Engineer: How does a small protein grip a site that mixes strand edges, which need hydrogen-bond partners, with greasy side chains that prefer to be out of water? The target is protein-L-isoaspartate O-methyltransferase from Mesangiospermae, and the binder is a 63-residue minibinder.

Target sequence: MLMQHRLWSSGASDKNTAMVEQLQRYGIIRSAKVAEVMQAIDRGLFVPSGGSPYYDSPMPIGYNATISAPHMHAACLELLEKNLQPGMRALDVGSGTGYLTACFALMVGSEGRAVGVEHIPELVASSIETSRKALQPHS

Starting binder: QNGIDFYLSLEEVPERSPDIVRETKEAVKEAKEAVEAIDDPNALPIVPVIVGPWAKVIQVQKQ

Analyst: The structures and binding changes here are all computational predictions, not observations. Each step makes substitutions in the reference, meaning the best binder so far, and is judged against it.

Engineer: Binder Asn2, in a loop, grazes target Ala105, Gly109 and Leu135. Should Asn2→Thr be considered a downgrade from the start?

Analyst: No, it is predicted to be essentially a lateral move. Threonine rests against target Ala105 and Leu135, but that closer contact apparently adds little. The start remains the reference.

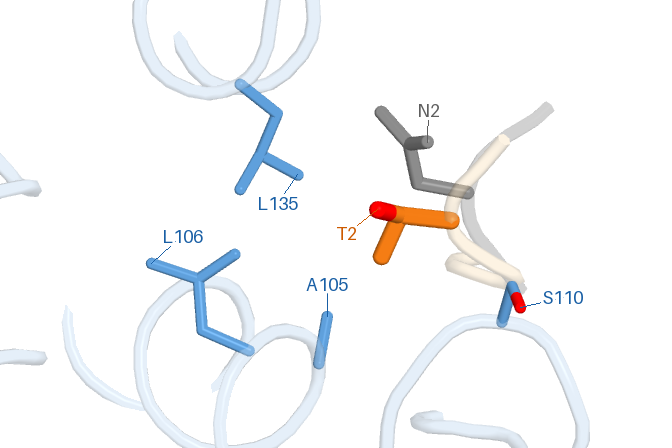
Asn2→Thr near target Ala105 and Leu135, with the old side chain gray, the new one orange and target residues blue. Dashes in these pictures mark polar contacts in a single prediction; the text goes by what most predictions agree on, which may be fewer bonds.

Engineer: Binder Phe6, on the first strand, nestles among target residues including Thr101, Gly116 and Ile128, while loop residue Glu15 brushes target Arg89 and Arg113. Would you expect Phe6→Asn/Glu15→Ser to destabilise the complex?

Analyst: Yes, it is predicted to be greatly destabilised, and the pair is dropped. No reliable binding arrangement emerges. Replacing a well-packed ring with a small polar amide is a plausible cause, though the two substitutions are not separated.

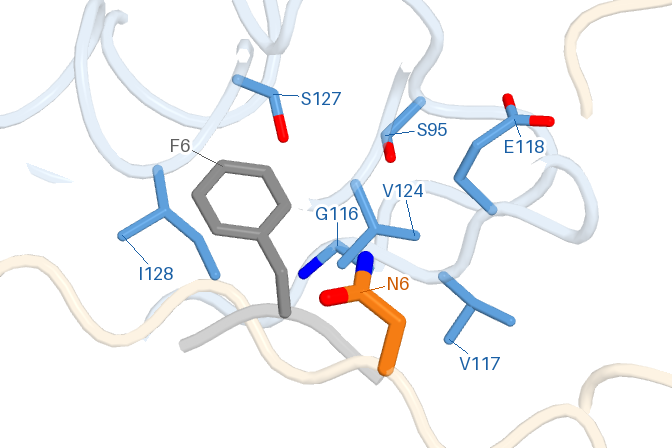
Phe6→Asn with target Ser95, Gly116, Ser127 and Ile128.

Engineer: Binder Trp54, on the third strand, lies against target Arg89, Ala90, Leu91 and Val115. Does Trp54→Phe leave the target bound more firmly?

Analyst: No, about as firmly in the prediction, so tryptophan stays. Of those partners, phenylalanine keeps only Arg89, suggesting that the larger ring's reach is dispensable.

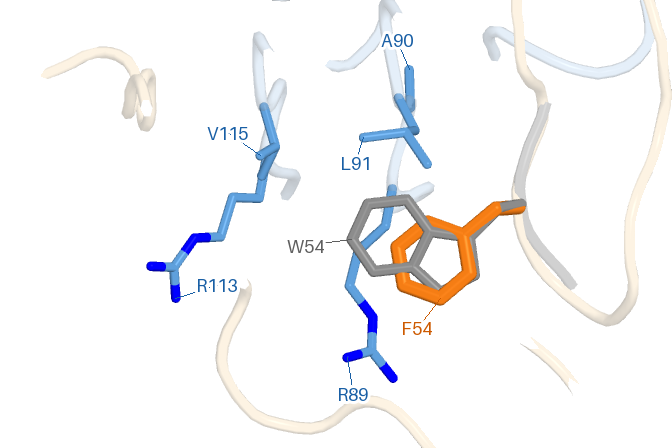
Trp54→Phe with target Arg89, Ala90, Leu91 and Val115.

Engineer: Binder Pro45, on the second strand, just reaches target Ser68. Does Pro45→Leu retain, exceed or fall short of the reference's binding?

Analyst: Its predicted binding far exceeds it, making this the new reference. Leucine has no lasting target contact, so direct packing does not explain the gain. Elsewhere, binder Ala55 picks up target Ala90, and binder Val57 picks up target Cys76 and Asp92, while some other contacts lapse. Proline restricts the backbone and lacks an amide hydrogen, so replacing it may let the strand form better.

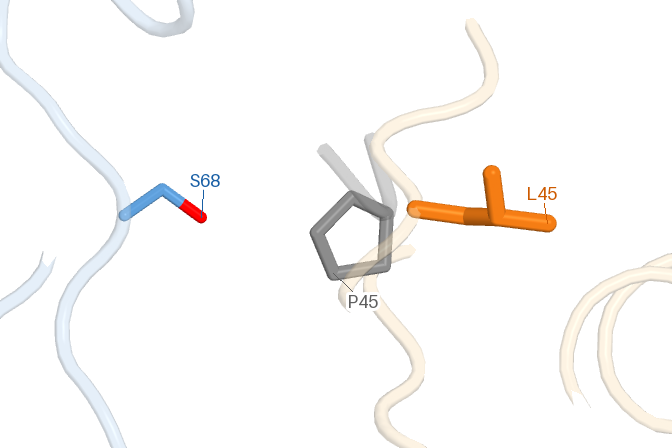
Pro45→Leu beside target Ser68.

Engineer: Binder Lys56, on the third strand, leans on target Leu91. Is Lys56→Val likely to make the binder stickier?

Analyst: Yes, it is predicted to be much stickier, and Val56 joins Leu45 in the reference. Valine touches the same target leucine. Its branched side chain favors strand geometry and suits a nonpolar neighbour, which may steady a stretch that pairs with the target's backbone.

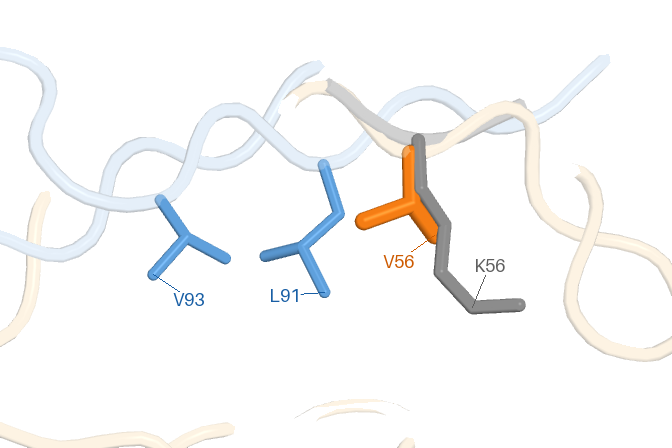
Lys56→Val with target Leu91 and Val93.

Engineer: Binder Ile46, on the second strand, meets Met72 and Cys76 on a target helix. Is Ile46→Met a downgrade?

Analyst: No, the prediction is a sideways move, and isoleucine stays. Methionine keeps both partners and also reaches target Leu100, but the cost of ordering a flexible chain may cancel that benefit.

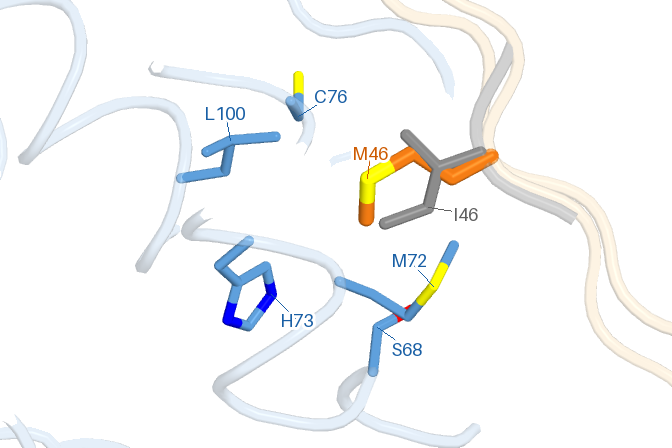
Ile46→Met with target Met72, Cys76 and Leu100.

Engineer: Binder Phe6 occupies its pocket by target Thr101 and Ile128, and third-strand Ile58 skims target Val93. Would Phe6→Asn/Ile58→Lys destabilise the complex?

Analyst: Yes, severe destabilisation is predicted, so neither is kept. Asn6 only brushes target Arg113, while Lys58 lies against target Val93. The binder shifts, and its Gly3 loses a backbone hydrogen bond to target Ala114. Both variants containing Asn6 fare badly, which points toward the vacated pocket, although that substitution never appears alone.

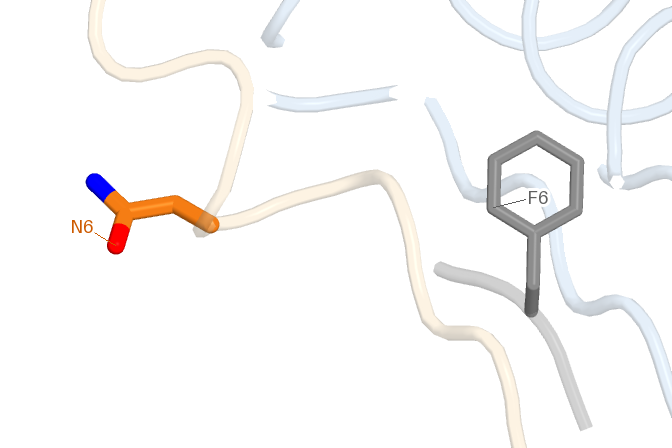
Phe6→Asn, with the old binder overlaid on the new pose and no target residue near enough to draw.

Engineer: Binder Gln59, on the third strand, hydrogen-bonds to target Asp92 and pairs with the backbone of target Val93. The binder's terminal Gln63 has no regular partner. Does Gln59→Tyr/Gln63→Asn hold the target more firmly?

Analyst: No, less firmly according to the prediction, and both glutamines stay. Tyr59 preserves the backbone pairing and touches target Gly94 but loses the Asp92 bond, while Asn63 grazes target Asn64. That lost polar bond may be the cause, though either substitution could contribute.

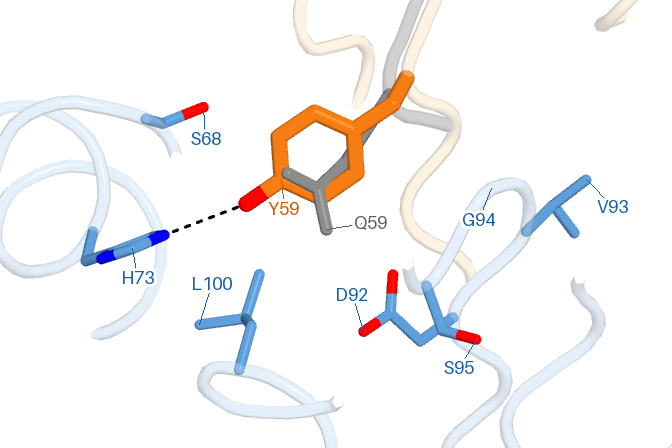
Gln59→Tyr with target Asp92, Val93 and Gly94.

Engineer: Binder Ile4, on the first strand, sits among target Thr101, Ala102, Ala105 and Leu135, and binder Ile46 meets target Met72 and Cys76. Does Ile4→Asp/Ile46→Trp retain, exceed or fall short of the reference's binding?

Analyst: It is computed to fall far short and is set aside. Asp4 leaves that patch and scarcely reaches target Arg113, and binder Gly3 loses its backbone bond. Trp46 keeps both helix partners. A charge probably suits the largely nonpolar patch poorly, but tryptophan's bulk may also matter.

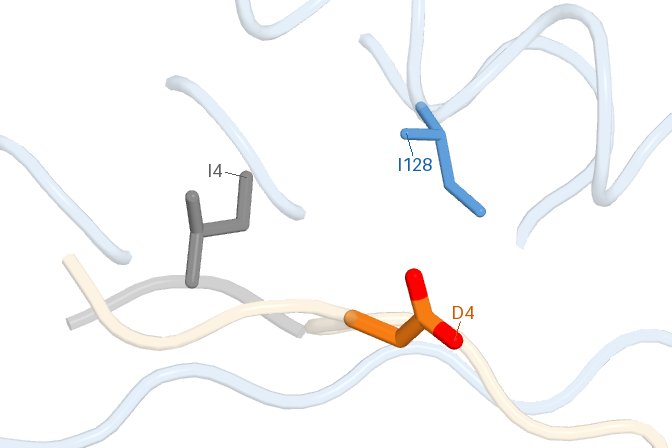
Ile4→Asp with target Ile128, the old binder overlaid on the new pose.

Engineer: Binder Pro53, in a loop, rests on target Arg89. Is Pro53→Lys likely to make the binder stickier?

Analyst: No, predicted stickiness is about unchanged, so proline stays. Lysine makes only glancing contact with that arginine, suggesting this packing contributes little.

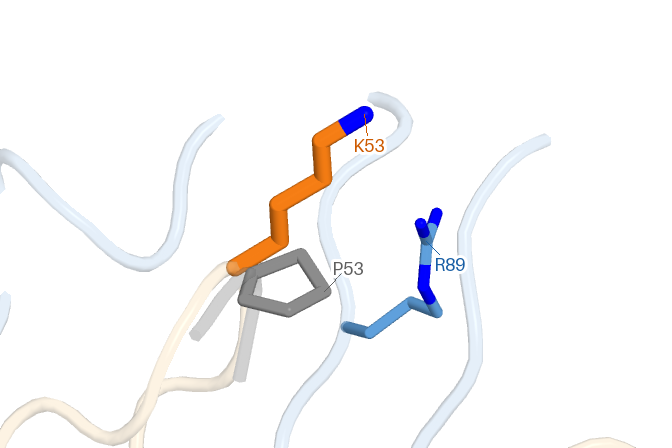
Pro53→Lys beside target Arg89.

Engineer: In the current reference, binder loop residue Glu15 forms a salt bridge with target Arg113. Should Glu15→Trp count as a downgrade?

Analyst: No, it is modelled as a lateral move, and glutamate remains. Tryptophan gives up the bridge and settles against target Leu91, perhaps trading a charge pair for nonpolar contact of similar worth.

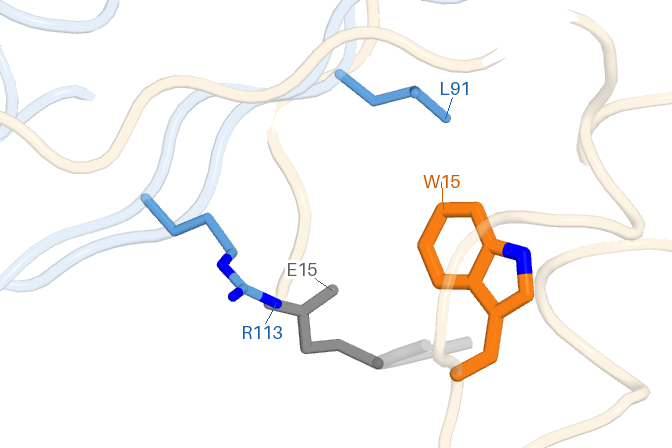
Glu15→Trp with target Leu91 and Arg113.

Engineer: Binder Val57, on the third strand, touches target Cys76, Leu100 and Phe104 and makes backbone bonds to target Leu91 and Val93. Binder Ile46 still meets target Met72 and Cys76. Would you expect Ile46→Met/Val57→Ala to destabilise the complex?

Analyst: No, stability is expected to stay about the same, and the reference stands. Ala57 keeps the backbone bonds and target Phe104, while Met46 again adds target Leu100. The backbone pairing may matter more here than valine's bulk.

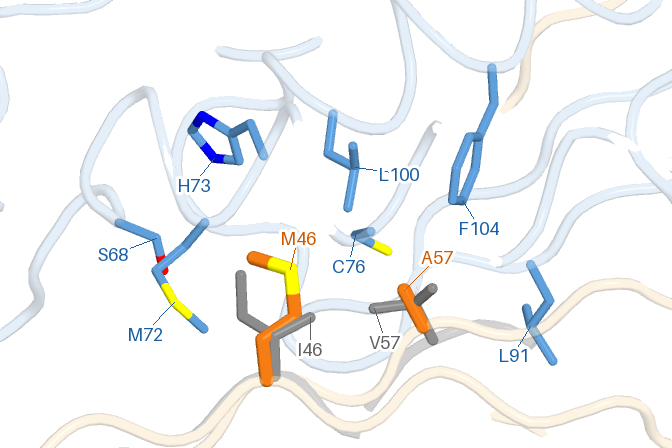
Ile46→Met/Val57→Ala with target Met72, Cys76, Leu100 and Phe104.

Engineer: Binder Leu10, in a loop, touches target Leu91, and binder Val57 faces target Cys76, Leu100 and Phe104. Does Leu10→Met/Val57→Tyr leave the target bound more firmly?

Analyst: No, far less firmly in the prediction, so neither carries forward. Met10 keeps its partner and Tyr57 even adds target Asp92, but binder Leu44 and Ile46 lose target Pro58 and Cys76, respectively. Tyrosine may crowd the second strand away, though its effect is not isolated.

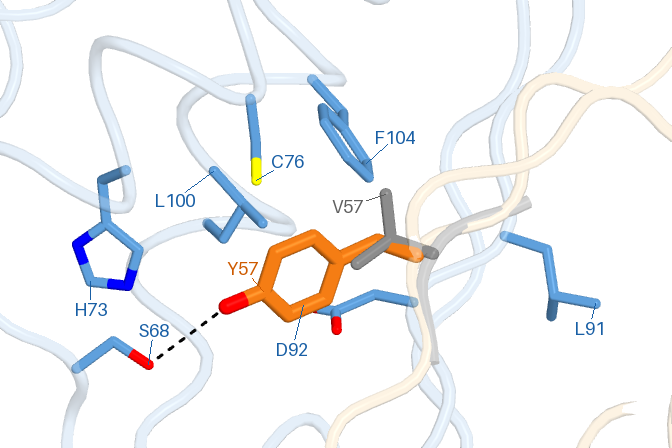
Val57→Tyr with target Cys76, Asp92, Leu100 and Phe104.

Engineer: Binder Asp5, on the first strand, forms a salt bridge with target Arg113 and backbone bonds with target Ala114 and Gly116. Does Asp5→Glu retain, exceed or fall short of the reference's binding?

Analyst: It is predicted to retain it, and aspartate stays. Glutamate preserves those interactions and also touches target Val115, so either acid seems to fit.

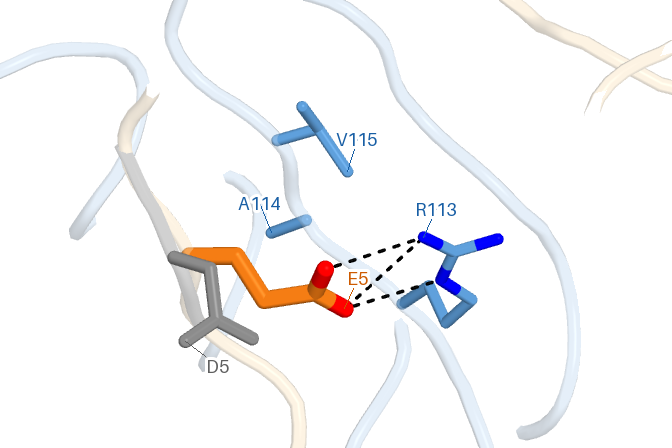
Asp5→Glu with target Arg113, Ala114 and Val115.

Engineer: With binder Leu10 resting on target Leu91, is Leu10→Phe likely to make the binder stickier?

Analyst: No, little change is predicted, and leucine remains. The ring lies against target Val93 and Val117 instead, apparently exchanging one greasy resting place for another.

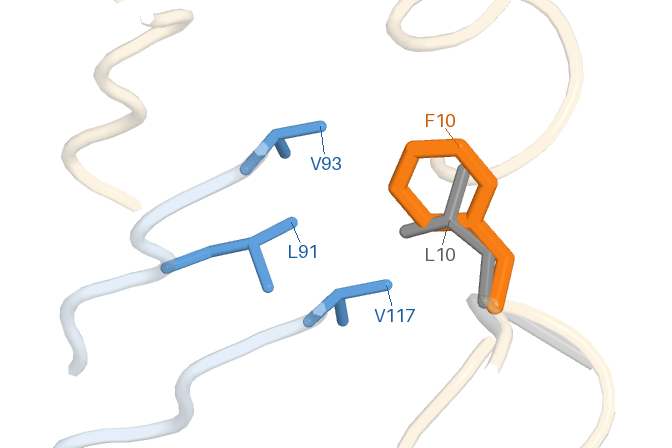
Leu10→Phe with target Leu91, Val93 and Val117.

Engineer: Binder Arg16, in a loop, has no consistent target partner, while binder Val57 contacts target Cys76, Leu100 and Phe104. Is Arg16→Leu/Val57→Ala a downgrade?

Analyst: No, it is a predicted upgrade, and both enter the reference. Leu16 reaches target Leu91, while Ala57 keeps its backbone bonds and target Phe104. Since Ala57 brings no gain alongside Met46, the new leucine contact is the likelier explanation, but the two substitutions may work together.

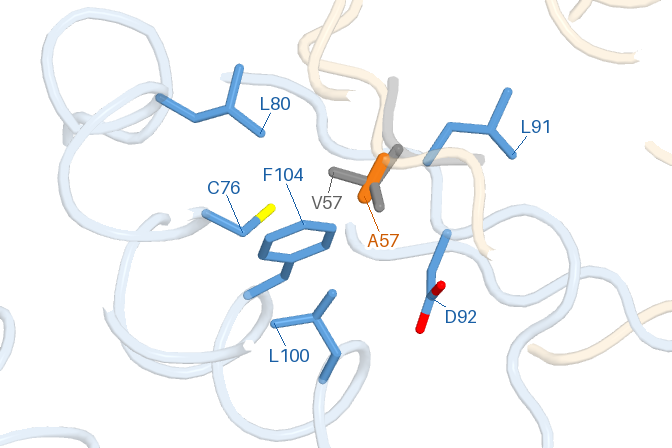
Val57→Ala with target Cys76, Leu91, Leu100 and Phe104.

Engineer: Binder Phe6 touches target Gly98, Thr101, Gly116, Ser127, Ile128 and Ser131. Would Phe6→Ile destabilise the complex?

Analyst: No, predicted stability is about the same, and phenylalanine stays. Isoleucine contacts target Gly116, Val124, Ser127 and Ile128. Taken with the asparagine variants, this suggests that the pocket wants a substantial nonpolar group, which need not be aromatic.

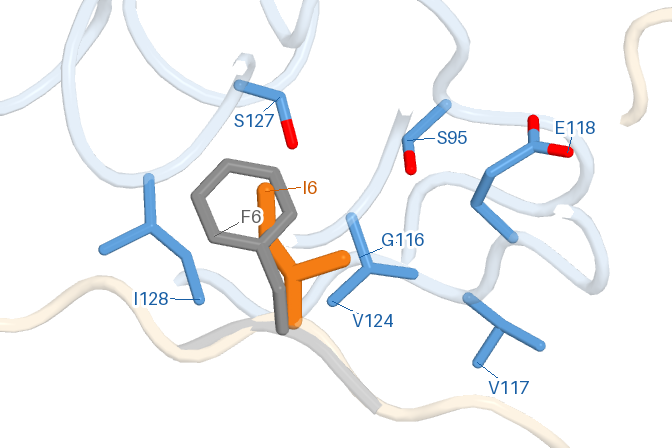
Phe6→Ile with target Gly116, Val124, Ser127 and Ile128.

Engineer: Which design comes out best overall?

Analyst: The one carrying Arg16→Leu/Pro45→Leu/Lys56→Val/Val57→Ala. It is predicted to bind far better than the start, with a confidently modelled interface.

Final binder: QNGIDFYLSLEEVPELSPDIVRETKEAVKEAKEAVEAIDDPNALLIVPVIVGPWAVAIQVQKQ

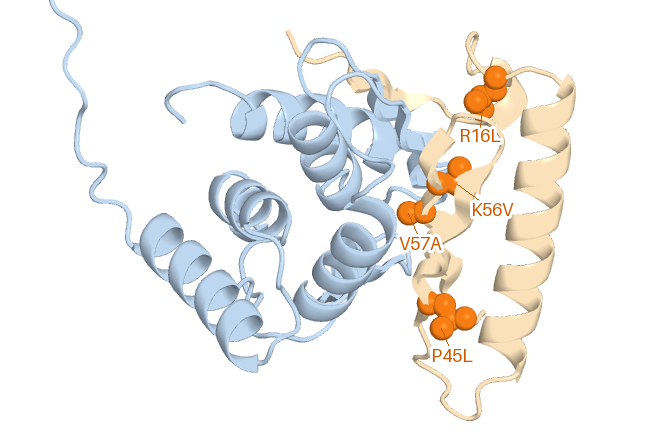
The whole final complex, with the target pale blue, the binder pale orange and side chains that differ from the start as orange spheres.

Engineer: What does this target want from a binder?

Analyst: The predictions favor backbone pairing along two target strands. Binder Gly3, Asp5 and Tyr7 pair with target Ala114, Gly116 and Glu118, while binder Ala55, Ala57 and Gln59 pair with target Arg89, Leu91 and Val93. The largest predicted gains come from leucine at binder position 45 and valine at 56, probably because they support strand shape.

Around that framework, the favored binder has isoleucine at 4, phenylalanine or isoleucine at 6, and isoleucine or methionine at 46, all against target helices. It keeps position 57 small, with alanine or valine, offers glutamine at 59 to target Asp92, and probably benefits from leucine at 16 over target Leu91. Binder positions 2, 5, 10, 15, 53 and 54 each tolerate a replacement, and extra contacts alone do not promise a gain.

The predictions argue against proline at binder position 45 and lysine at 56. With less certainty, because the evidence comes from paired substitutions, they also argue against charged or small polar side chains at 4 and 6, and bulky rings at 57 and 59.